Side-chain substitutions in a minibinder for a glycoside hydrolase

The target is a glycoside hydrolase from Alphaproteobacteria, possibly a single domain of it.

Target sequence: MGARVLLLIGTGKGVFICESDGERRDWRLRGPYCDTWPINHVIADPETGAIHAGGGNLWAGLDVWTSHDFGASWTRSAEGIAPLDDAPIDSVWSLAAAHGALWAGTRPATLFKSTDGGASFAPVEGLSAHPTRPDWPAGGAGLTLHHIVTDPGDPDRLWVGISSAGTFYSDDGGASWRTRNNGVRVLDWQTGEESFPEFGNCVHGLALAPGGAVMYQQGHNGMFVSDDGGEEWRAVDAGLPSTFGFPVAVHPRDPDTAWLIPLNGDVKGRYMPDARAAVWRTRDRGNSWQDLRNGLPQEHCYAAVLRQALARDRLDPAGVYFGTNSGALFASADEGDSWACVARDLPVIHSVETLVLD

Starting binder sequence: GLDVKKLIEELGLSPQEVREEVKEYAEEYSAREAVEELAEALEEFGIAEVERGENGRINLTVLDPEWADAIDQLMDDIDEFIQLIN

Predicted starting complex, target first:
Amino acid sequence: MGARVLLLIGTGKGVFICESDGERRDWRLRGPYCDTWPINHVIADPETGAIHAGGGNLWAGLDVWTSHDFGASWTRSAEGIAPLDDAPIDSVWSLAAAHGALWAGTRPATLFKSTDGGASFAPVEGLSAHPTRPDWPAGGAGLTLHHIVTDPGDPDRLWVGISSAGTFYSDDGGASWRTRNNGVRVLDWQTGEESFPEFGNCVHGLALAPGGAVMYQQGHNGMFVSDDGGEEWRAVDAGLPSTFGFPVAVHPRDPDTAWLIPLNGDVKGRYMPDARAAVWRTRDRGNSWQDLRNGLPQEHCYAAVLRQALARDRLDPAGVYFGTNSGALFASADEGDSWACVARDLPVIHSVETLVLD
Amino acid sequence: GLDVKKLIEELGLSPQEVREEVKEYAEEYSAREAVEELAEALEEFGIAEVERGENGRINLTVLDPEWADAIDQLMDDIDEFIQLIN
Repeated sequence: MGARVLLLIGTGKGVFICESDGERRDWRLRGPYCDTWPINHVIADPETGAIHAGGGNLWAGLDVWTSHDFGASWTRSAEGIAPLDDAPIDSVWSLAAAHGALWAGTRPATLFKSTDGGASFAPVEGLSAHPTRPDWPAGGAGLTLHHIVTDPGDPDRLWVGISSAGTFYSDDGGASWRTRNNGVRVLDWQTGEESFPEFGNCVHGLALAPGGAVMYQQGHNGMFVSDDGGEEWRAVDAGLPSTFGFPVAVHPRDPDTAWLIPLNGDVKGRYMPDARAAVWRTRDRGNSWQDLRNGLPQEHCYAAVLRQALARDRLDPAGVYFGTNSGALFASADEGDSWACVARDLPVIHSVETLVLD
Repeated sequence: GLDVKKLIEELGLSPQEVREEVKEYAEEYSAREAVEELAEALEEFGIAEVERGENGRINLTVLDPEWADAIDQLMDDIDEFIQLIN
């Protein structure tokens, strides 16, 4: 009995789903779903198989969509997603599902939790009440909760990555939070001077490796690894073409293997370095990186890959997938050694996640 | 700040010229403020209907077809900027 693999694709015009068998060579595209609403993140609950999508913008709704039939039909709810202060919520930006909870992160940065499958949400007040919150620097785009990371082995452990506030950690299910930014470099945009503040760094991507201790981070000013759940971070961006990018993914079984997609730089148009697409892979926890280009465009590639748009599956070998802001979707069935274009001309891809069905 | 009513009425800017001014303000200062100023002006001049929902959402229904492309493009511009910034 072969596996089915679903790629869950969040776009500026709804959710799309690409489907293949376990060989991951032939893909069938379906959609759009969610009434073509802008979607920032679409995920699957690994325990139930439910699919959840969240998005919106200043003129579209904030409802979180849910499908229990792999995208054939959807319901939606915004119940309880409301500002805790006078600042309106612009969008749902990030989602995570684990241990019977659905977490939603927003722009401006607020965290919400549902325990009824997305029918209603409540604010995670412990994060909003953190003593550093009045001092969180908003940045050019405002505070955004980019990532919610859960621990499959412990329902009480989770992290959030916030631009521009940093990484925060809870070991009591979100009731209280502590900063987790020691060792994360911040560069002054005018002078280039380094600093290592307790909070206020910009977190673009965050991933917890199998085993619950090793973490990878793509920040605004570097790539970092922690061996201890974010208590200390070290830079691992030596050998990469830049320190700037958005997504990170970690291997489903090997904490030493991860993928990044660096862009040419913060103020250089934010596209693939030298206009040639590459995914960069480590097999030694960031001590060295290999550029992976086989099957990727090597001329005139001015695309970016956004924060949620790099994913891997749990199969062996692990599949690796990314979507571009130019609407192209790429898949690897061999952990990045070779790539095929699965779809193009999609709306801007904000998010790629996987669901494997046995 | 941004004064979209002045751009349209006093300066006579085209829809595309207004789009570029609003985009620039959104990127440099505040996307929310830019969208609010635009919505007020478009509603006042009968160019669009504005529905304001809970949580500060703004839904624009464009009535003047000369503005439809510029407004759609601006919404995409702001969304793209927000996705790429930070």

All structures and binding changes described here come from computation, with nothing measured in the lab.

Q: How would you characterise the effect of the binder substitution I78Y on binding to the target?

A: Unfavourable: binding is predicted to suffer. In the starting design, our first baseline, I78 sits on the binder's fourth helix and rests against target W59. With tyrosine there, the binder can no longer be placed on the target with confidence. The larger, polar-tipped ring may not fit where isoleucine does, and I78 stays.

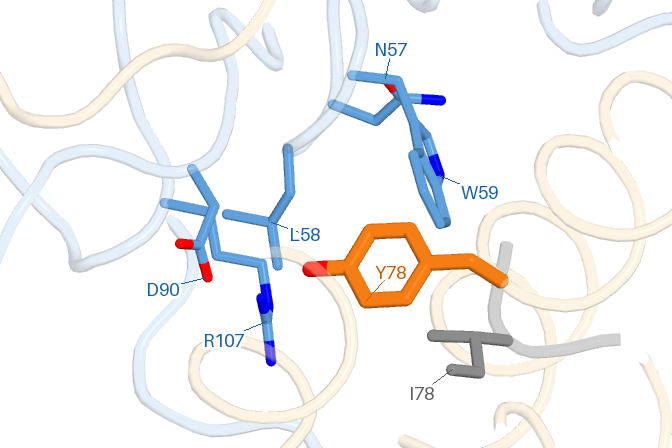
Binder substitution I78Y near target N57, L58 and W59, with the old side chain in gray, the new one in orange and target residues in blue. Each close-up shows one of several predicted models, with close polar atoms joined by dashes; the text counts only contacts that most of the models share.

Q: Could you help me understand what L84K does to the binder's recognition of the target?

A: Predicted recognition suffers. Binder L84, at the end of the fourth helix, makes a backbone hydrogen bond with target R270, whereas the lysine variant has no reliable bound arrangement. One plausible reason is that a positive charge is unwelcome so near an arginine. The baseline keeps its leucine.

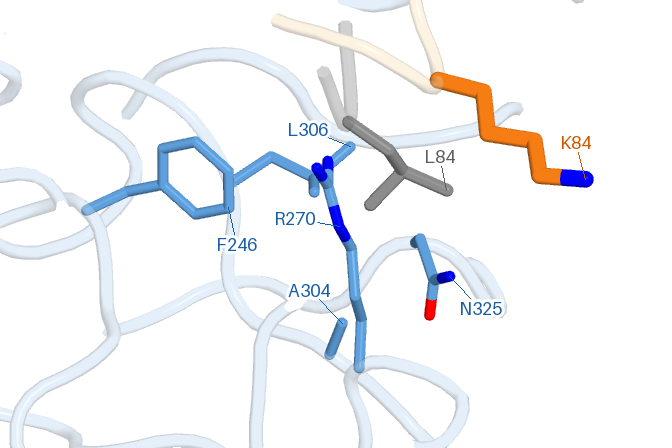
Binder substitution L84K among target F246, R270, A304, L306 and N325.

Q: Suppose M75K were present. Would this become a poorer binder?

A: No, it is predicted to be a better one. Methionine and lysine both lie against target W59 from this spot on the fourth helix, and lysine's long hydrocarbon stem can cover a ring much as methionine does. Elsewhere, binder N86 gains a backbone hydrogen bond to target R307, but the local contacts do not explain the improvement. M75K joins the baseline.

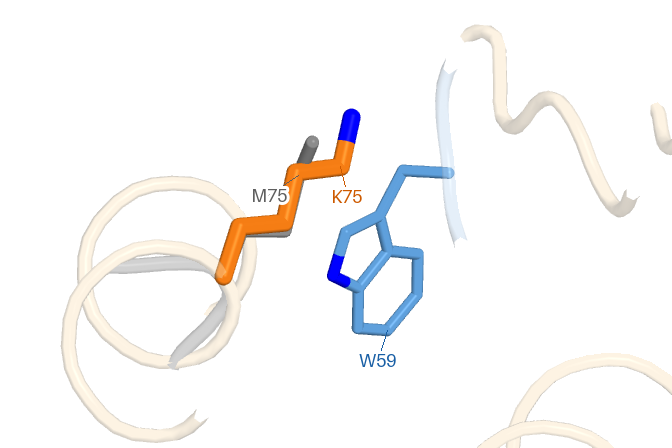
Binder substitution M75K beside target W59.

Q: Is binding better after K75I, or not?

A: It is not; the prediction is worse. Isoleucine touches target W59 just as lysine does, so the contacts offer no clear cause. A more hydrophobic side chain is evidently no automatic gain beside this tryptophan, and K75 is retained.

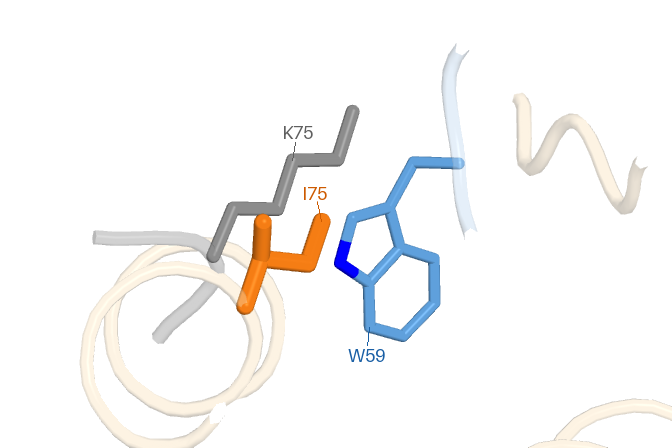
Binder substitution K75I beside target W59.

Q: What is the effect of D79T on binding?

A: Strongly unfavourable: predicted binding suffers badly. Binder D79, on the fourth helix, sits against target N57 and hydrogen bonds to it. With threonine, no dependable complex emerges. Threonine can form hydrogen bonds too, but its short, branched, neutral side chain probably cannot reproduce the carboxylate's reach and geometry. D79 stays.

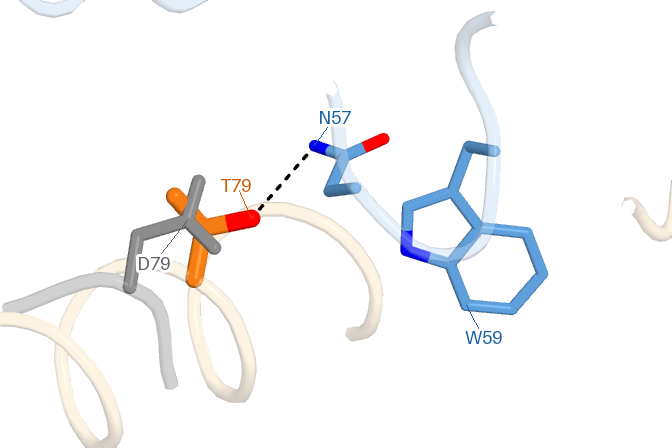
Binder substitution D79T with target N57 and W59.

Q: I wonder how I85A affects the binder's recognition of the target?

A: Recognition is predicted to improve. In the baseline, I85 in the binder's terminal loop leans on target A141. Alanine gives up that contact and makes a backbone hydrogen bond to target R307, while binder N86 trades its backbone bond to R307 for one to target H220. The smaller side chain may let the tail settle more comfortably. I85A is carried forward.

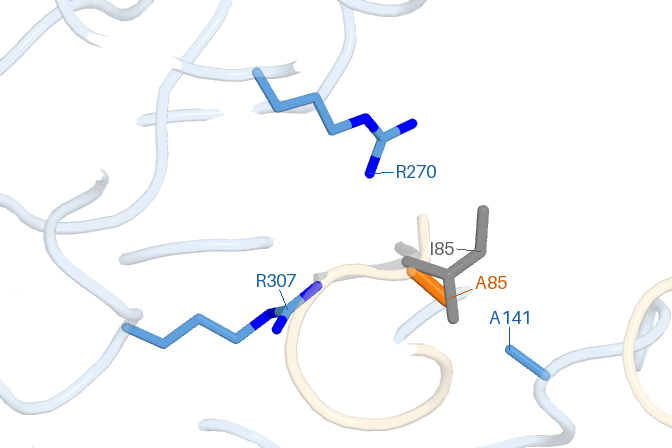
Binder substitution I85A with target A141, R270 and R307.

Q: If the binder carried K75V, would it bind more poorly?

A: No, it is expected to be about as good as before. Valine keeps the contact with target W59, and binder I78, whose contact with that ring comes and goes between designs, touches it again. Why valine is tolerated when the similar isoleucine fares worse is unclear, though the two trials have different baselines. Lysine remains.

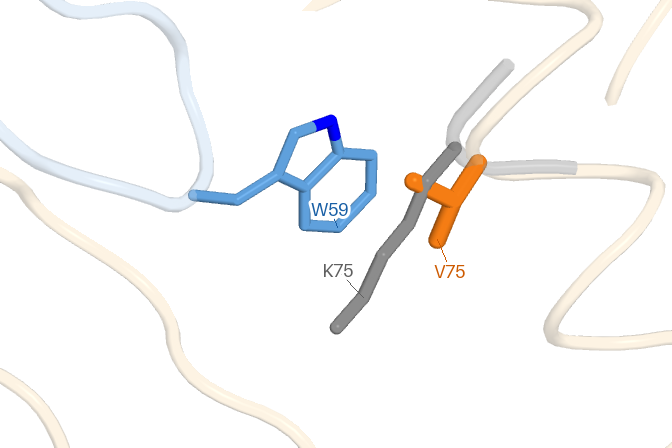
Binder substitution K75V beside target W59.

Q: Does I82T make binding better, or not?

A: It does not, and predicted binding is far worse. Binder I82 projects from the fourth helix onto target W93 and R107, and the threonine variant finds no convincing placement. Threonine keeps isoleucine's branching but is smaller and carries a hydroxyl, which suggests that this site needs nonpolar bulk against the tryptophan ring and the arginine's stem. I82 is kept.

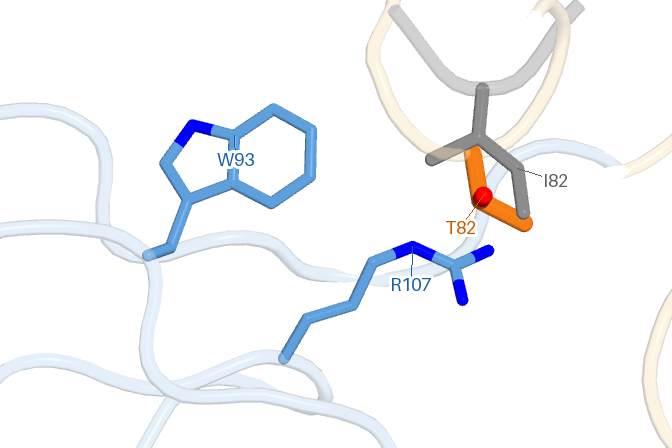
Binder substitution I82T, laid onto the earlier design's pose, with target W93 and R107.

Q: How would you describe the effect of A85E on binding?

A: Neutral: predicted binding is essentially unaltered. In place of alanine's backbone bond to target R307, glutamate forms a salt bridge with target R270 but also approaches the negative charge of target D266. Binder N86 loses its backbone bonds to target H204 and H220, gaining contact with target A141 and a hydrogen bond to target T144. Binder I78 also meets target W59. The gains and costs may cancel, and A85 stays.

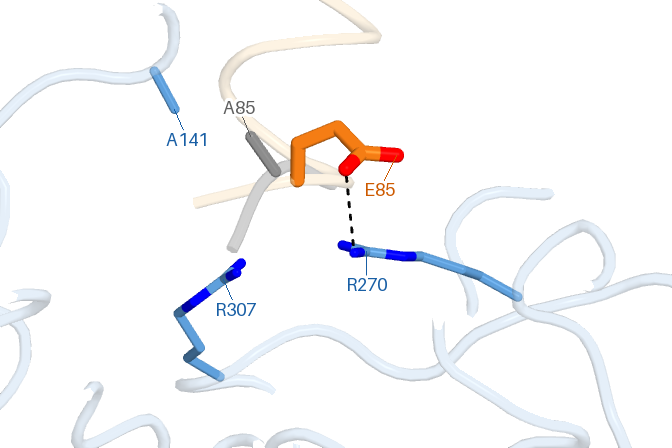
Binder substitution A85E with target A141, R270 and R307.

Q: Can you explain how L11E and K75E together affect recognition?

A: Predicted recognition looks much the same. Position 11, on the binder's first helix, has no lasting contact with the target as either residue. Glutamate at 75 still lies against target W59, and binder I78 joins it there. Since the charge reversal is tolerated, at least in this pair, a positive charge at 75 seems inessential. Neither substitution is adopted.

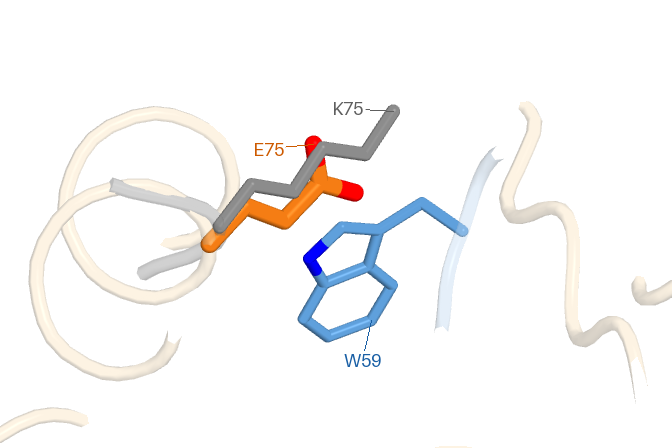
Binder substitution K75E beside target W59.

Q: Suppose R32H and N86D were both present. Would the binder be poorer?

A: Yes, it is predicted to be poorer. R32, on the binder's third helix, touches target L58 and P88 and forms a salt bridge with target D90; histidine keeps only the P88 contact. At the binder's tip, aspartate preserves asparagine's contacts with target S163 and C202 and its backbone bonds to target H204 and H220. The lost salt bridge is a plausible cause, but the trial cannot separate it from the new charge at 86. The baseline is unchanged.

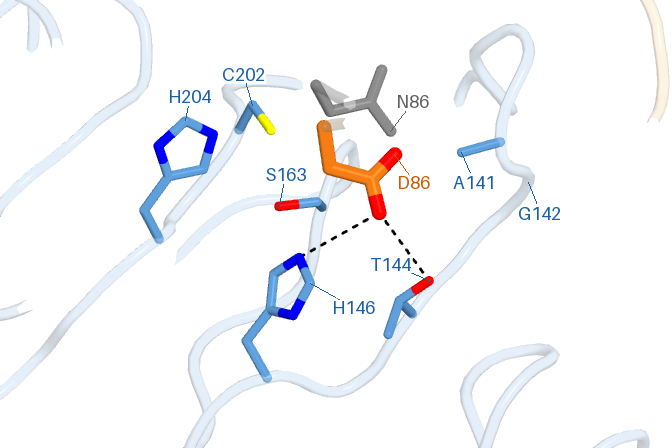
Binder substitution N86D with nearby target residues including G142, S163, C202 and H204.

Q: Is binding better after N55R and R57G together, or not?

A: Yes, predicted binding is far better. Binder N55, in a loop, simply rests on target L62. Arginine keeps that contact and adds a backbone-to-backbone hydrogen bond with L62 and a salt bridge with target D63. On the binder's second strand, R57 lies against target A60 and G61, while glycine only grazes the target loop from N57 to G61.

Binder I58 also gains a backbone-to-backbone bond with target W59, and binder I78 and I82 pick up contacts with target W59 and L58, respectively. Removing a bulky side chain may let the two backbones draw together while the new arginine secures one end, though neither substitution can be credited alone. Both enter the baseline.

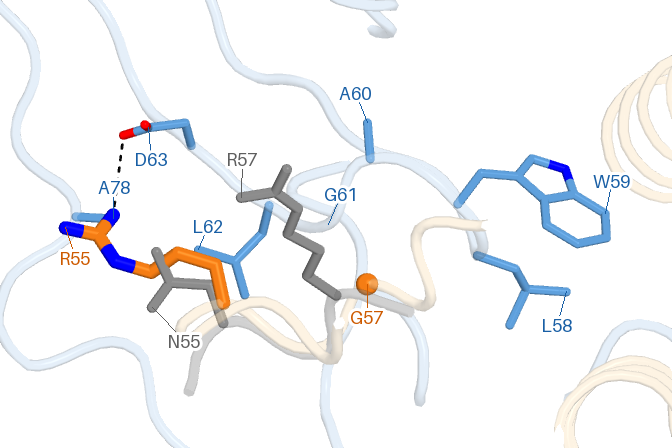
Binder substitutions N55R and R57G alongside target L58, W59, A60, G61, L62 and D63.

Q: How would you characterise the effect of L60W on binding?

A: Unfavourable: binding is expected to suffer. L60, on the binder's second strand, only brushes target W59. Tryptophan makes fuller contact, but binder D79 loses its hydrogen bond to target N57, binder I82 loses touch with target L58 and A141, and binder R55 comes near the like charge of target R76. The big ring appears to buy one contact by disturbing several others, so L60 stays.

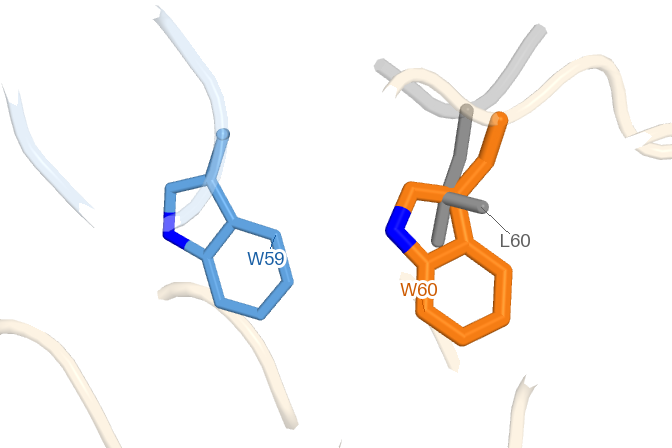
Binder substitution L60W beside target W59.

The best design overall carries N55R, R57G, M75K and I85A. It is predicted to bind far better than the start, and its interface is modelled with confidence.

Final binder sequence: GLDVKKLIEELGLSPQEVREEVKEYAEEYSAREAVEELAEALEEFGIAEVERGERGGINLTVLDPEWADAIDQLKDDIDEFIQLAN

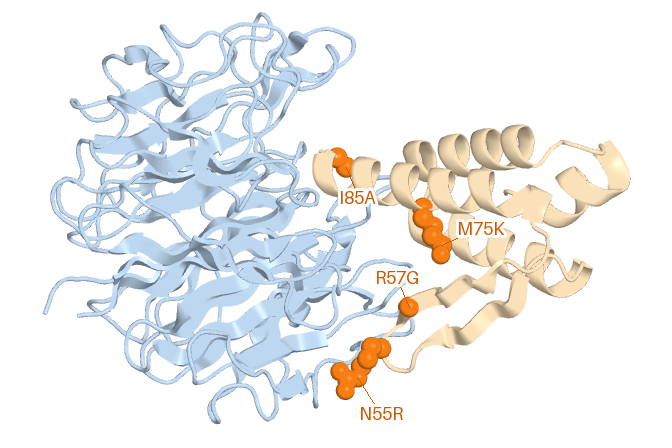
The whole final complex, with the target in pale blue, the binder in pale orange and side chains that differ from the start as orange spheres.

So what does this target want from a binder? The predictions favour a fourth helix with aliphatic side chains at 78 and 82, facing target W59 and W93, and an aspartate at 79 to hydrogen bond with target N57. Leucine suits position 84, where in the final design it meets target F246 and L306. Binder Q83, never varied, hydrogen bonds to target N40. In the tail, alanine is preferred to isoleucine at 85, and the backbone bonds to target R307, H204 and H220.

Beyond that helix and tail, the predictions favour close backbone pairing with the target loop from L58 to L62, achieved with arginine at 55 and glycine at 57 together. Binder R55 and R32 meet the target's acidic D63 and D90, although neither is tested alone. Position 75 is more forgiving: lysine does better than methionine or isoleucine, but no simple rule of charge or hydrophobicity applies.

The changes most worth avoiding are threonine at 79 or 82, which carry the largest predicted costs. The predictions also disfavour tyrosine at 78, tryptophan at 60, lysine at 84, and R32H paired with N86D. Around target W59 in particular, they favour moderately sized side chains and backbone hydrogen bonds over added aromatic bulk.